A nanobody against an IrrE N-terminal-like domain-containing protein

The starting design is a nanobody modelled against a mostly helical surface of its target, an IrrE N-terminal-like domain-containing protein.

Target sequence: MNIPLRVRNLVARHDTSDPYRIAKELNCSVYFLDLPSTVNGFWKRTLRRRTIAINKNLPEWQQAAVLCHELGHIVCHGRYTAFSMRNVSYSNTRIEREADEFATYLMAYRYNLDEYYVSQFLSEGWRT

Starting nanobody: QWQLVESGGGLVQAGGSLRLSCTASGFISIILFMGWYRQTAGNEREWVAFIDILGKADYADSVKGRFTISRDNAKNTVYLQMNSLKPEDTAVYYCATSGLPWGPRLSWGQGTPVTVSS

Co-folded model of the target and the binder:
Amino acid sequence: MNIPLRVRNLVARHDTSDPYRIAKELNCSVYFLDLPSTVNGFWKRTLRRRTIAINKNLPEWQQAAVLCHELGHIVCHGRYTAFSMRNVSYSNTRIEREADEFATYLMAYRYNLDEYYVSQFLSEGWRT
Amino acid sequence: QWQLVESGGGLVQAGGSLRLSCTASGFISIILFMGWYRQTAGNEREWVAFIDILGKADYADSVKGRFTISRDNAKNTVYLQMNSLKPEDTAVYYCATSGLPWGPRLSWGQGTPVTVSS
């Protein structure tokens, strides 16, 4: 999946890189909840709306990153998808890696970092 | 390959100061987000301070006005200047960064203990 292209198209479509404004444009409800320190956030689908919960006890940058990560799932791994995605099974590790990659490219706009820098950082940071 | 290395912890009297440092060694790119958590025995870790690549800092309410975070991007090093220390600041202090700069997962150093005696 071309994650940088997905992020670039999303930002261009909504004319913003602000994940809170993007969530609003995608008809997502964002809530800040008092969650254990082991839980950063989650999303779920309701009847008419997607809901994103973010741990209110996280620092602001991490709250934004959690939102970007959940937006990555919504945009790239959406519950209602084209026919082919309904029939595909991927490991949770791949799906989470794609959401993290999405969040990294989207958050990079906040700091005026270009895609080349982000791609180099990701390749270096993934080496564990 | 790469690792977070903390230093500067120790024993200090209440009202005193300490300066912690954390270096990301073995990493070629500038780390985008670095910060500090702390943990007391029997409790969960709590965040203390973070600083982004642009130098924008954010602090937990319990340390605002007393602690200052700064960074040296050329060295991939972050500093925590801790002033007006209280016994309640006694904890193991952990350097933290996102393994991905803005993913929800954090990478941790080994920790540096700080003890503030009354």

All structures and binding outcomes here are computed, not measured. Numbering runs sequentially along each chain and follows no antibody scheme.

The binder's CDR1 reaches target Phe121 and Glu124, CDR2 gathers around target Tyr111, and CDR3 lies across target Trp61 and nearby helices. Framework residues add hydrogen bonds to target Ser37, Asn57 and Gln62. Each candidate is made from the best design so far and compared with it.

Binder Pro101, in CDR3, only grazes target Thr104 and Phe121. What does glycine in place of Pro101 do?

The candidate is predicted to bind better, and the mutation stays. Gly101 brushes the same residues and target Leu122, so contacts explain little. Removing proline's ring may let the loop settle more comfortably.

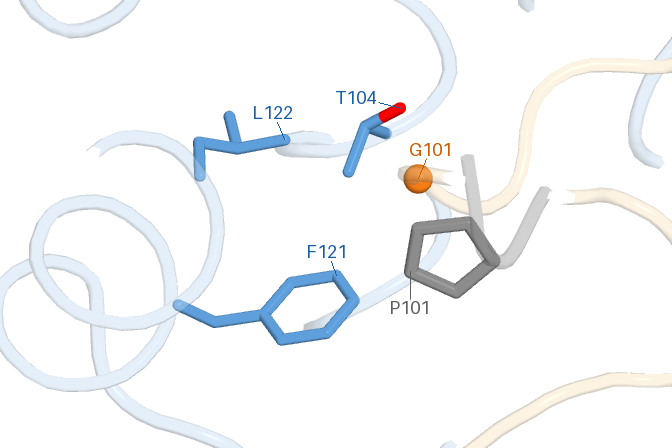
Glycine (new, orange) in place of Pro101 (old, gray), with target Thr104, Phe121 and Leu122 in blue. These views use one predicted model apiece and draw its polar contacts as dashes; only those that persist from model to model count as bonds in the text.

Binder Gly103 lightly touches target Trp61, Ala65, Asp100, Ala103 and Thr104. Binder Pro104 rests on target Ala65, Val66 and His69, its backbone hydrogen-bonded to Gln62. How does threonine in place of Gly103 fare alongside glycine in place of Pro104?

The pair ranks worse and is dropped. Thr103 takes over target Ala65 and Val66, but Gly104 has no lasting partner. Losing proline's packing and rigidity may outweigh contacts gained elsewhere, though the two effects are not separated here.

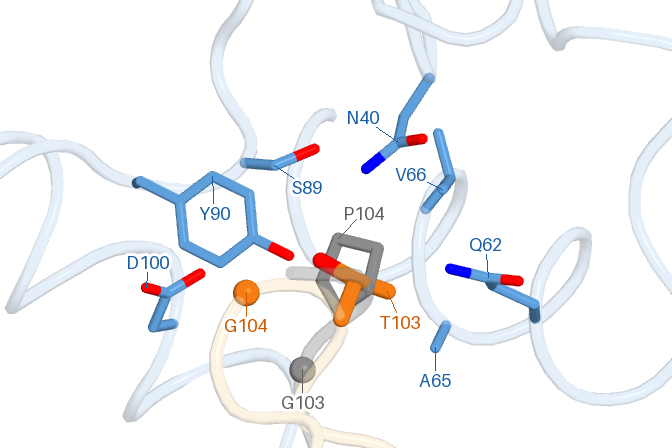
Threonine in place of Gly103 and glycine in place of Pro104, near target Gln62, Ala65 and Val66.

In CDR2, binder Phe50 lies against target Pro59 and Trp61. What follows from isoleucine in place of Phe50?

This candidate comes out far behind in the prediction. It has no reliable pose to inspect, but a flat ring plausibly suits the two target rings better than a branched side chain does.

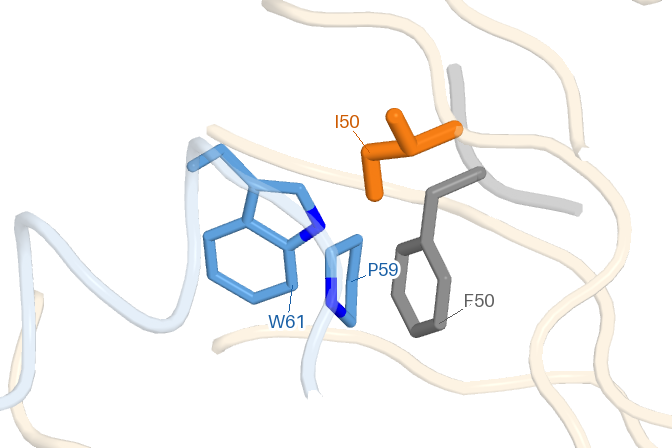
Isoleucine in place of Phe50, beside target Pro59 and Trp61.

Binder Phe33, in CDR1, spans target Trp61 and Tyr111, while binder Trp102 meets target Thr104 through packing and a backbone hydrogen bond. What about tryptophan in place of Phe33 with leucine in place of Trp102?

Predicted binding is far worse, and the nanobody cannot be placed with confidence. Crowding at position 33, lost surface at 102, or both could be responsible.

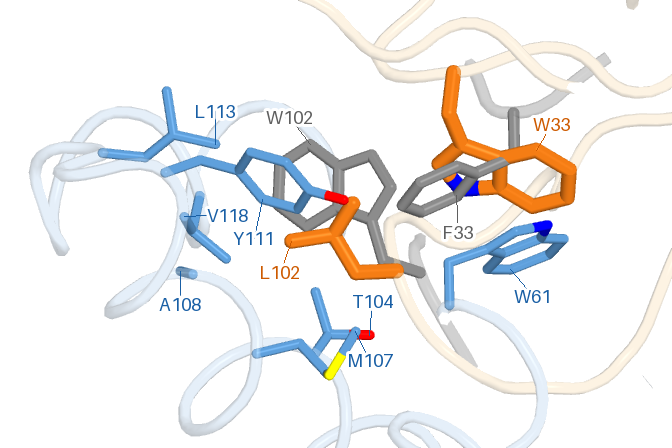
Tryptophan in place of Phe33 and leucine in place of Trp102, with target Trp61, Thr104, Met107 and Tyr111.

Binder Gly103 skims the target around Ala65 and Ala103. What happens with threonine in place of Gly103 alone?

It ranks far worse, with no dependable pose. The loop may need glycine's small size or backbone freedom here. That would also fit the milder loss seen when neighboring position 104 became glycine.

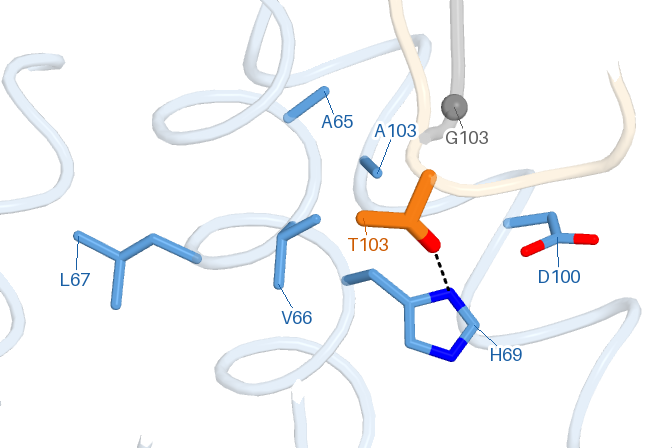
Threonine in place of Gly103, among target Ala65, Val66, Asp100 and Ala103.

Binder Leu100 just reaches target Phe121, Gly125 and Trp126; binder Pro104 contacts target Gln62, Ala65, Val66 and His69; and binder Arg105 forms a salt bridge with target Asp100. How do phenylalanine in place of Leu100, leucine in place of Pro104 and lysine in place of Arg105 fare together?

They come out ahead in the prediction, and all three carry forward. In a shifted pose, Phe100 lies against target Thr104, Ala108, Leu113 and Phe121, Leu104 meets target Met107, and Lys105 holds no stable contact. Binder Leu32 gains packing and Asp52 a hydrogen bond with target Tyr111, while binder Asp58 bonds to the backbone of target Glu60. These gains may outweigh the lost salt bridge, but no single mutation can take the credit.

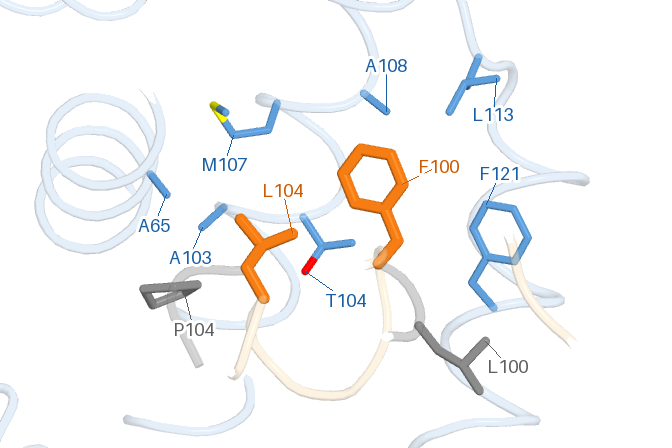
Phenylalanine in place of Leu100 and leucine in place of Pro104, with the old binder overlaid on the new pose, near target Met107, Leu113 and Phe121.

Binder Phe50 still rests on target Pro59 and Trp61. What does isoleucine in place of Phe50 do in this setting?

Again the candidate is predicted to bind far worse. Ile50 keeps both partners, but binder Leu32 loses its packing and Asp52 its hydrogen bond with target Tyr111. The ring may help position the surrounding interface.

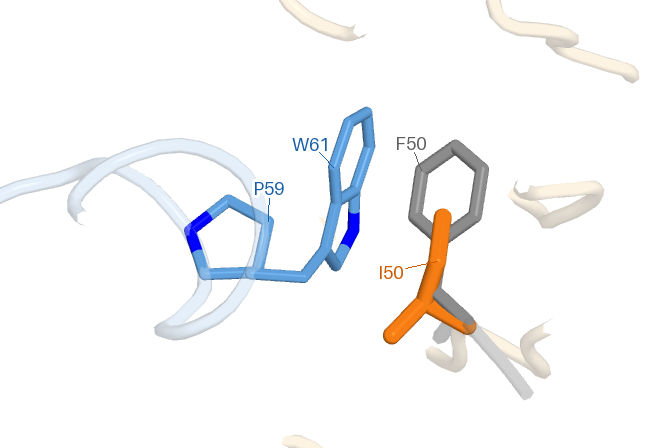
Isoleucine in place of Phe50, with target Pro59 and Trp61.

Binder Leu104 leans on target Met107. How does aspartate in place of Leu104 compare?

It ranks far worse and yields no trustworthy pose. Burying a charge against this largely nonpolar patch probably costs too much.

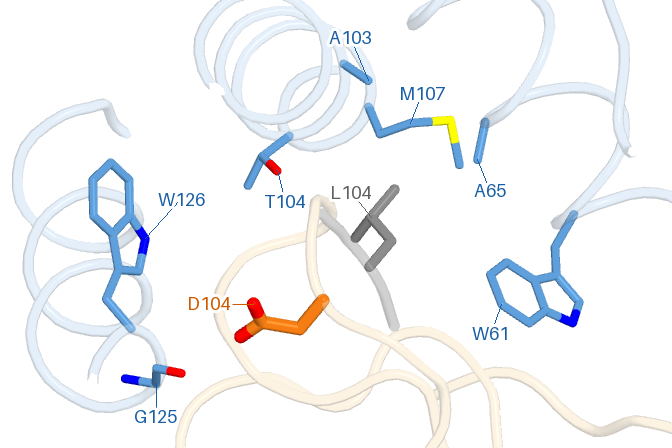
Aspartate in place of Leu104, overlaid on the earlier pose, near target Trp61, Ala65 and Met107.

Binder Phe33 touches target Trp61 and Tyr111. What comes of valine in place of Phe33?

The prediction is about level, so Phe33 stays. Val33 keeps only target Trp61, and hydrogen bonds from binder Tyr37, Glu44 and Asp52 disappear. A smaller hydrophobic residue seems sufficient, and those bonds may contribute little.

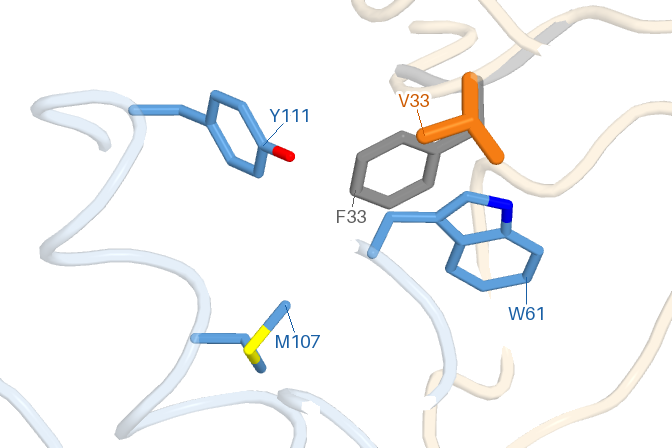
Valine in place of Phe33, beside target Trp61, Met107 and Tyr111.

Binder Phe100 sits among target Thr104, Ala108, Leu113 and Phe121. What is the effect of threonine in place of Phe100?

The candidate falls far behind in the prediction. The pose moves, Thr100 meets target Gly125 instead, and binder Leu32, Tyr37 and Trp47 lose contacts. A short, polar side chain probably cannot fill this hydrophobic site.

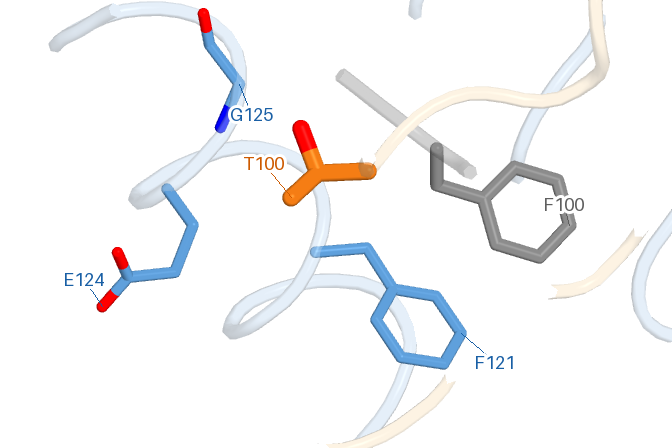
Threonine in place of Phe100, with the old binder overlaid on the new pose, near target Phe121, Glu124 and Gly125.

Binder Leu54, in CDR2, rests against target Tyr111. How does phenylalanine in place of Leu54 do?

It is predicted to bind far worse, and its placement is uncertain. The rigid ring may not fit where leucine does, although no contacts are available to confirm this.

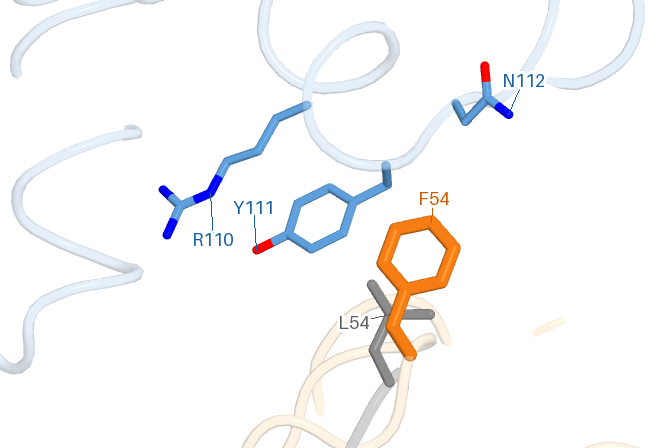
Phenylalanine in place of Leu54, near target Arg110, Tyr111 and Asn112.

Binder Leu104 has target Met107 as its partner. Where does phenylalanine in place of Leu104 rank?

It ranks better and becomes the best design so far. Phe104 contacts target Ala65, Ala103, Thr104 and Met107. Filling the space between these helices apparently outweighs the hydrogen bonds lost from binder Tyr37, Glu44 and Asp52.

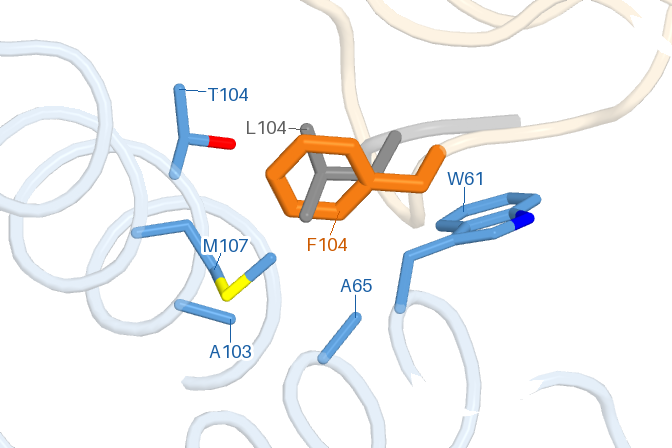
Phenylalanine in place of Leu104, among target Trp61, Ala65, Ala103, Thr104 and Met107.

With binder Phe104 against target Ala65, Ala103, Thr104 and Met107, what does isoleucine in place of Phe104 bring?

Predicted binding is far worse. The pose changes and Ile104 lies against target Ala65 and His69, while binder Tyr37 regains its bond to target Gln62. Hydrophobicity alone seems insufficient, and branching next to the backbone may give the wrong shape for this pocket.

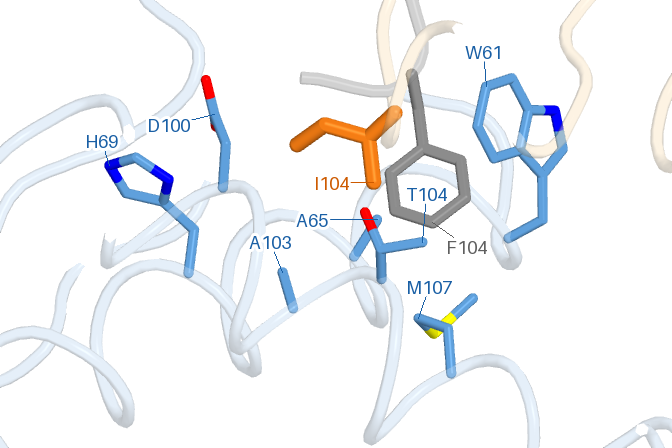
Isoleucine in place of Phe104, with target Ala65, His69 and Met107.

Binder Leu54 touches target Tyr111, and binder Asp58 hydrogen-bonds to the backbone of target Glu60. What about arginine in place of Leu54 with asparagine in place of Asp58?

The pair comes out behind in the prediction. Both contacts survive, and Arg54 even adds a bond to the backbone of target Tyr111, so the contacts do not explain the loss.

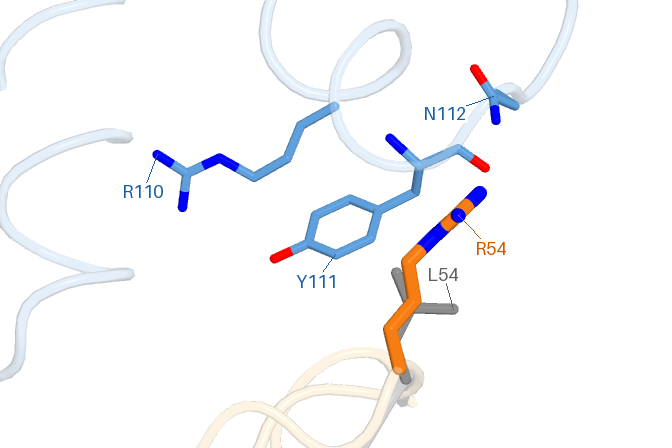
Arginine in place of Leu54, beside target Arg110, Tyr111 and Asn112.

Binder Ile28, in CDR1, has no regular target partner, while binder Phe100 contacts target Thr104, Ala108, Leu113, Val118 and Phe121. How do threonine in place of Ile28 and leucine in place of Phe100 fare?

This candidate is predicted to bind better, and both mutations stay. Thr28 also lacks a partner, while Leu100 nestles against target Leu113, Tyr117, Val118 and Phe121. Binder Phe104 now reaches target Trp61, and binder Asp52 again bonds to target Tyr111. Leucine may let the loop seat more snugly, though a contribution from Thr28 cannot be excluded.

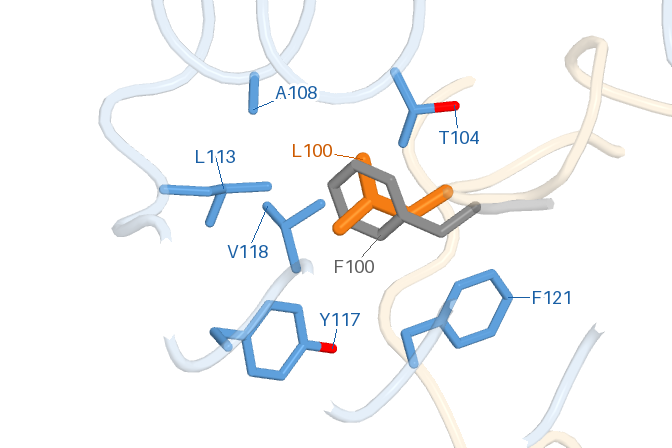
Leucine in place of Phe100, among target Leu113, Tyr117, Val118 and Phe121.

Binder Phe104 is now surrounded by target Trp61, Ala65, Ala103, Thr104 and Met107. What results from asparagine in place of Phe104?

The candidate ranks far worse. The nanobody shifts and Asn104 meets target Asn40. Binder Phe27 and Gly103 gain contacts, but Ile30, Asp52 and Leu100 lose some. A small amide is probably a poor match for the nonpolar pocket.

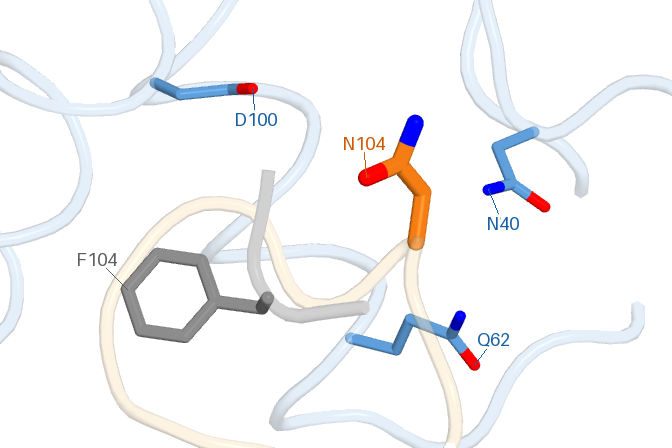
Asparagine in place of Phe104, with the old binder overlaid on the new pose, near target Asn40, Gln62 and Asp100.

Binder Phe33 lies on target Trp61 and Tyr111, binder Asp58 bonds to the backbone of target Glu60, and binder Lys105 grazes target Ser89. What happens with tryptophan in place of Phe33, lysine in place of Asp58 and histidine in place of Lys105?

Together they land far behind in the prediction. Trp33 adds packing with target Met107 and a hydrogen bond to target Tyr111, but Lys58 and His105 find no stable partners, and binder Ile30, Trp47 and Leu100 lose contacts. The bulkier ring or the charge reversal could be unsettling the interface; neither is tested alone.

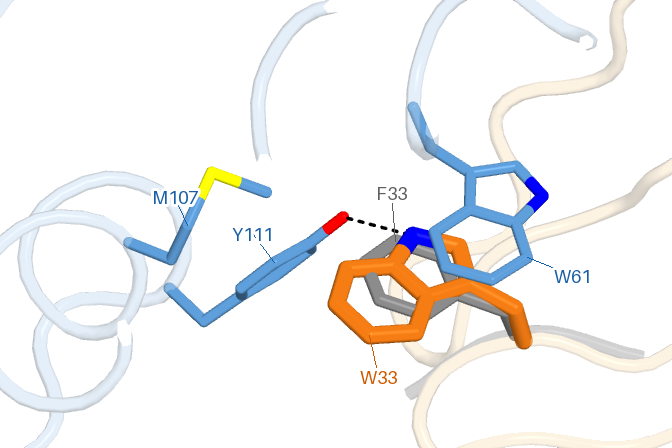
Tryptophan in place of Phe33, with target Trp61, Met107 and Tyr111.

The backbone of binder Gly101 hydrogen-bonds to target Thr104. How does valine in place of Gly101 compare?

It ranks about the same, so glycine stays. Val101 only brushes target Thr104, and binder Trp102 loses touch with target Trp126. This suggests that the earlier gain here owed more to removing proline than to adding glycine.

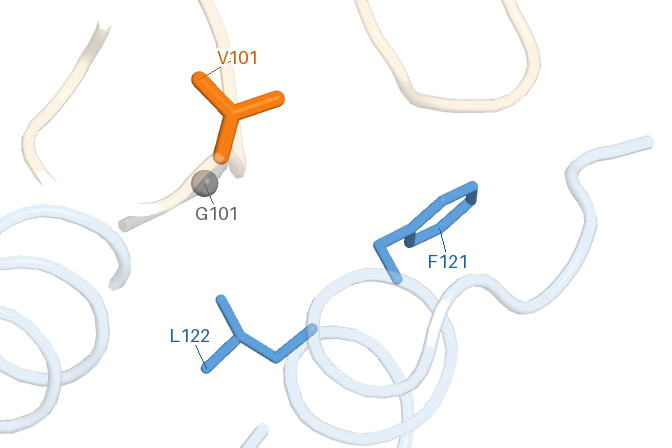
Valine in place of Gly101, near target Phe121 and Leu122.

The best design overall carries threonine in place of Ile28, glycine in place of Pro101, phenylalanine in place of Pro104 and lysine in place of Arg105, with position 100 back at leucine. It is predicted to bind far better than the start, and its interface is modelled with confidence.

Final nanobody: QWQLVESGGGLVQAGGSLRLSCTASGFTSIILFMGWYRQTAGNEREWVAFIDILGKADYADSVKGRFTISRDNAKNTVYLQMNSLKPEDTAVYYCATSGLGWGFKLSWGQGTPVTVSS

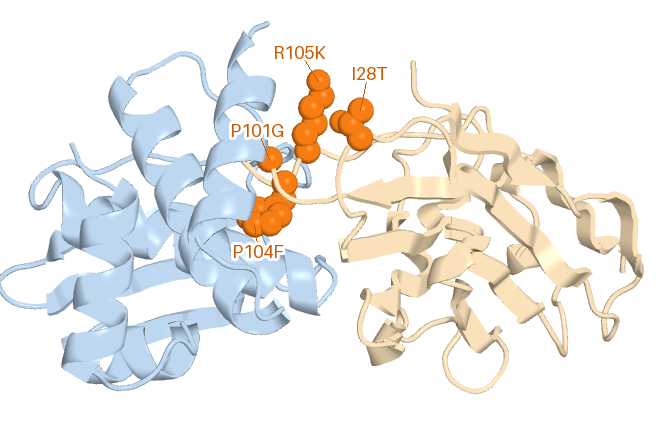
The final complex, with the target pale blue, the binder pale orange and side chains that differ from the start as orange spheres.

Against this target, the predictions favor well-shaped hydrophobic contacts. They prefer phenylalanine at binder position 104, between target Trp61, Ala65 and Met107, and a sizeable nonpolar residue, leucine or phenylalanine, at binder position 100 against target Leu113 and Phe121. They also favor keeping binder Phe50 on target Pro59 and Trp61, binder Leu54 on target Tyr111, and glycine at binder position 103. Binder Trp102 packs broadly and Asp58 bonds to the target backbone, though neither is changed alone. Binder positions 33 and 101 are more forgiving, each accepting valine.

The predictions disfavor small polar or acidic residues at binder position 104, threonine at 100 or 103, isoleucine at 50 or 104, phenylalanine at 54 and proline at 101. Tryptophan at 33 appears only in combinations that rank far worse. Extra hydrogen bonds are a poor guide to predicted binding here, where the fit of the hydrophobic side chains appears to matter more.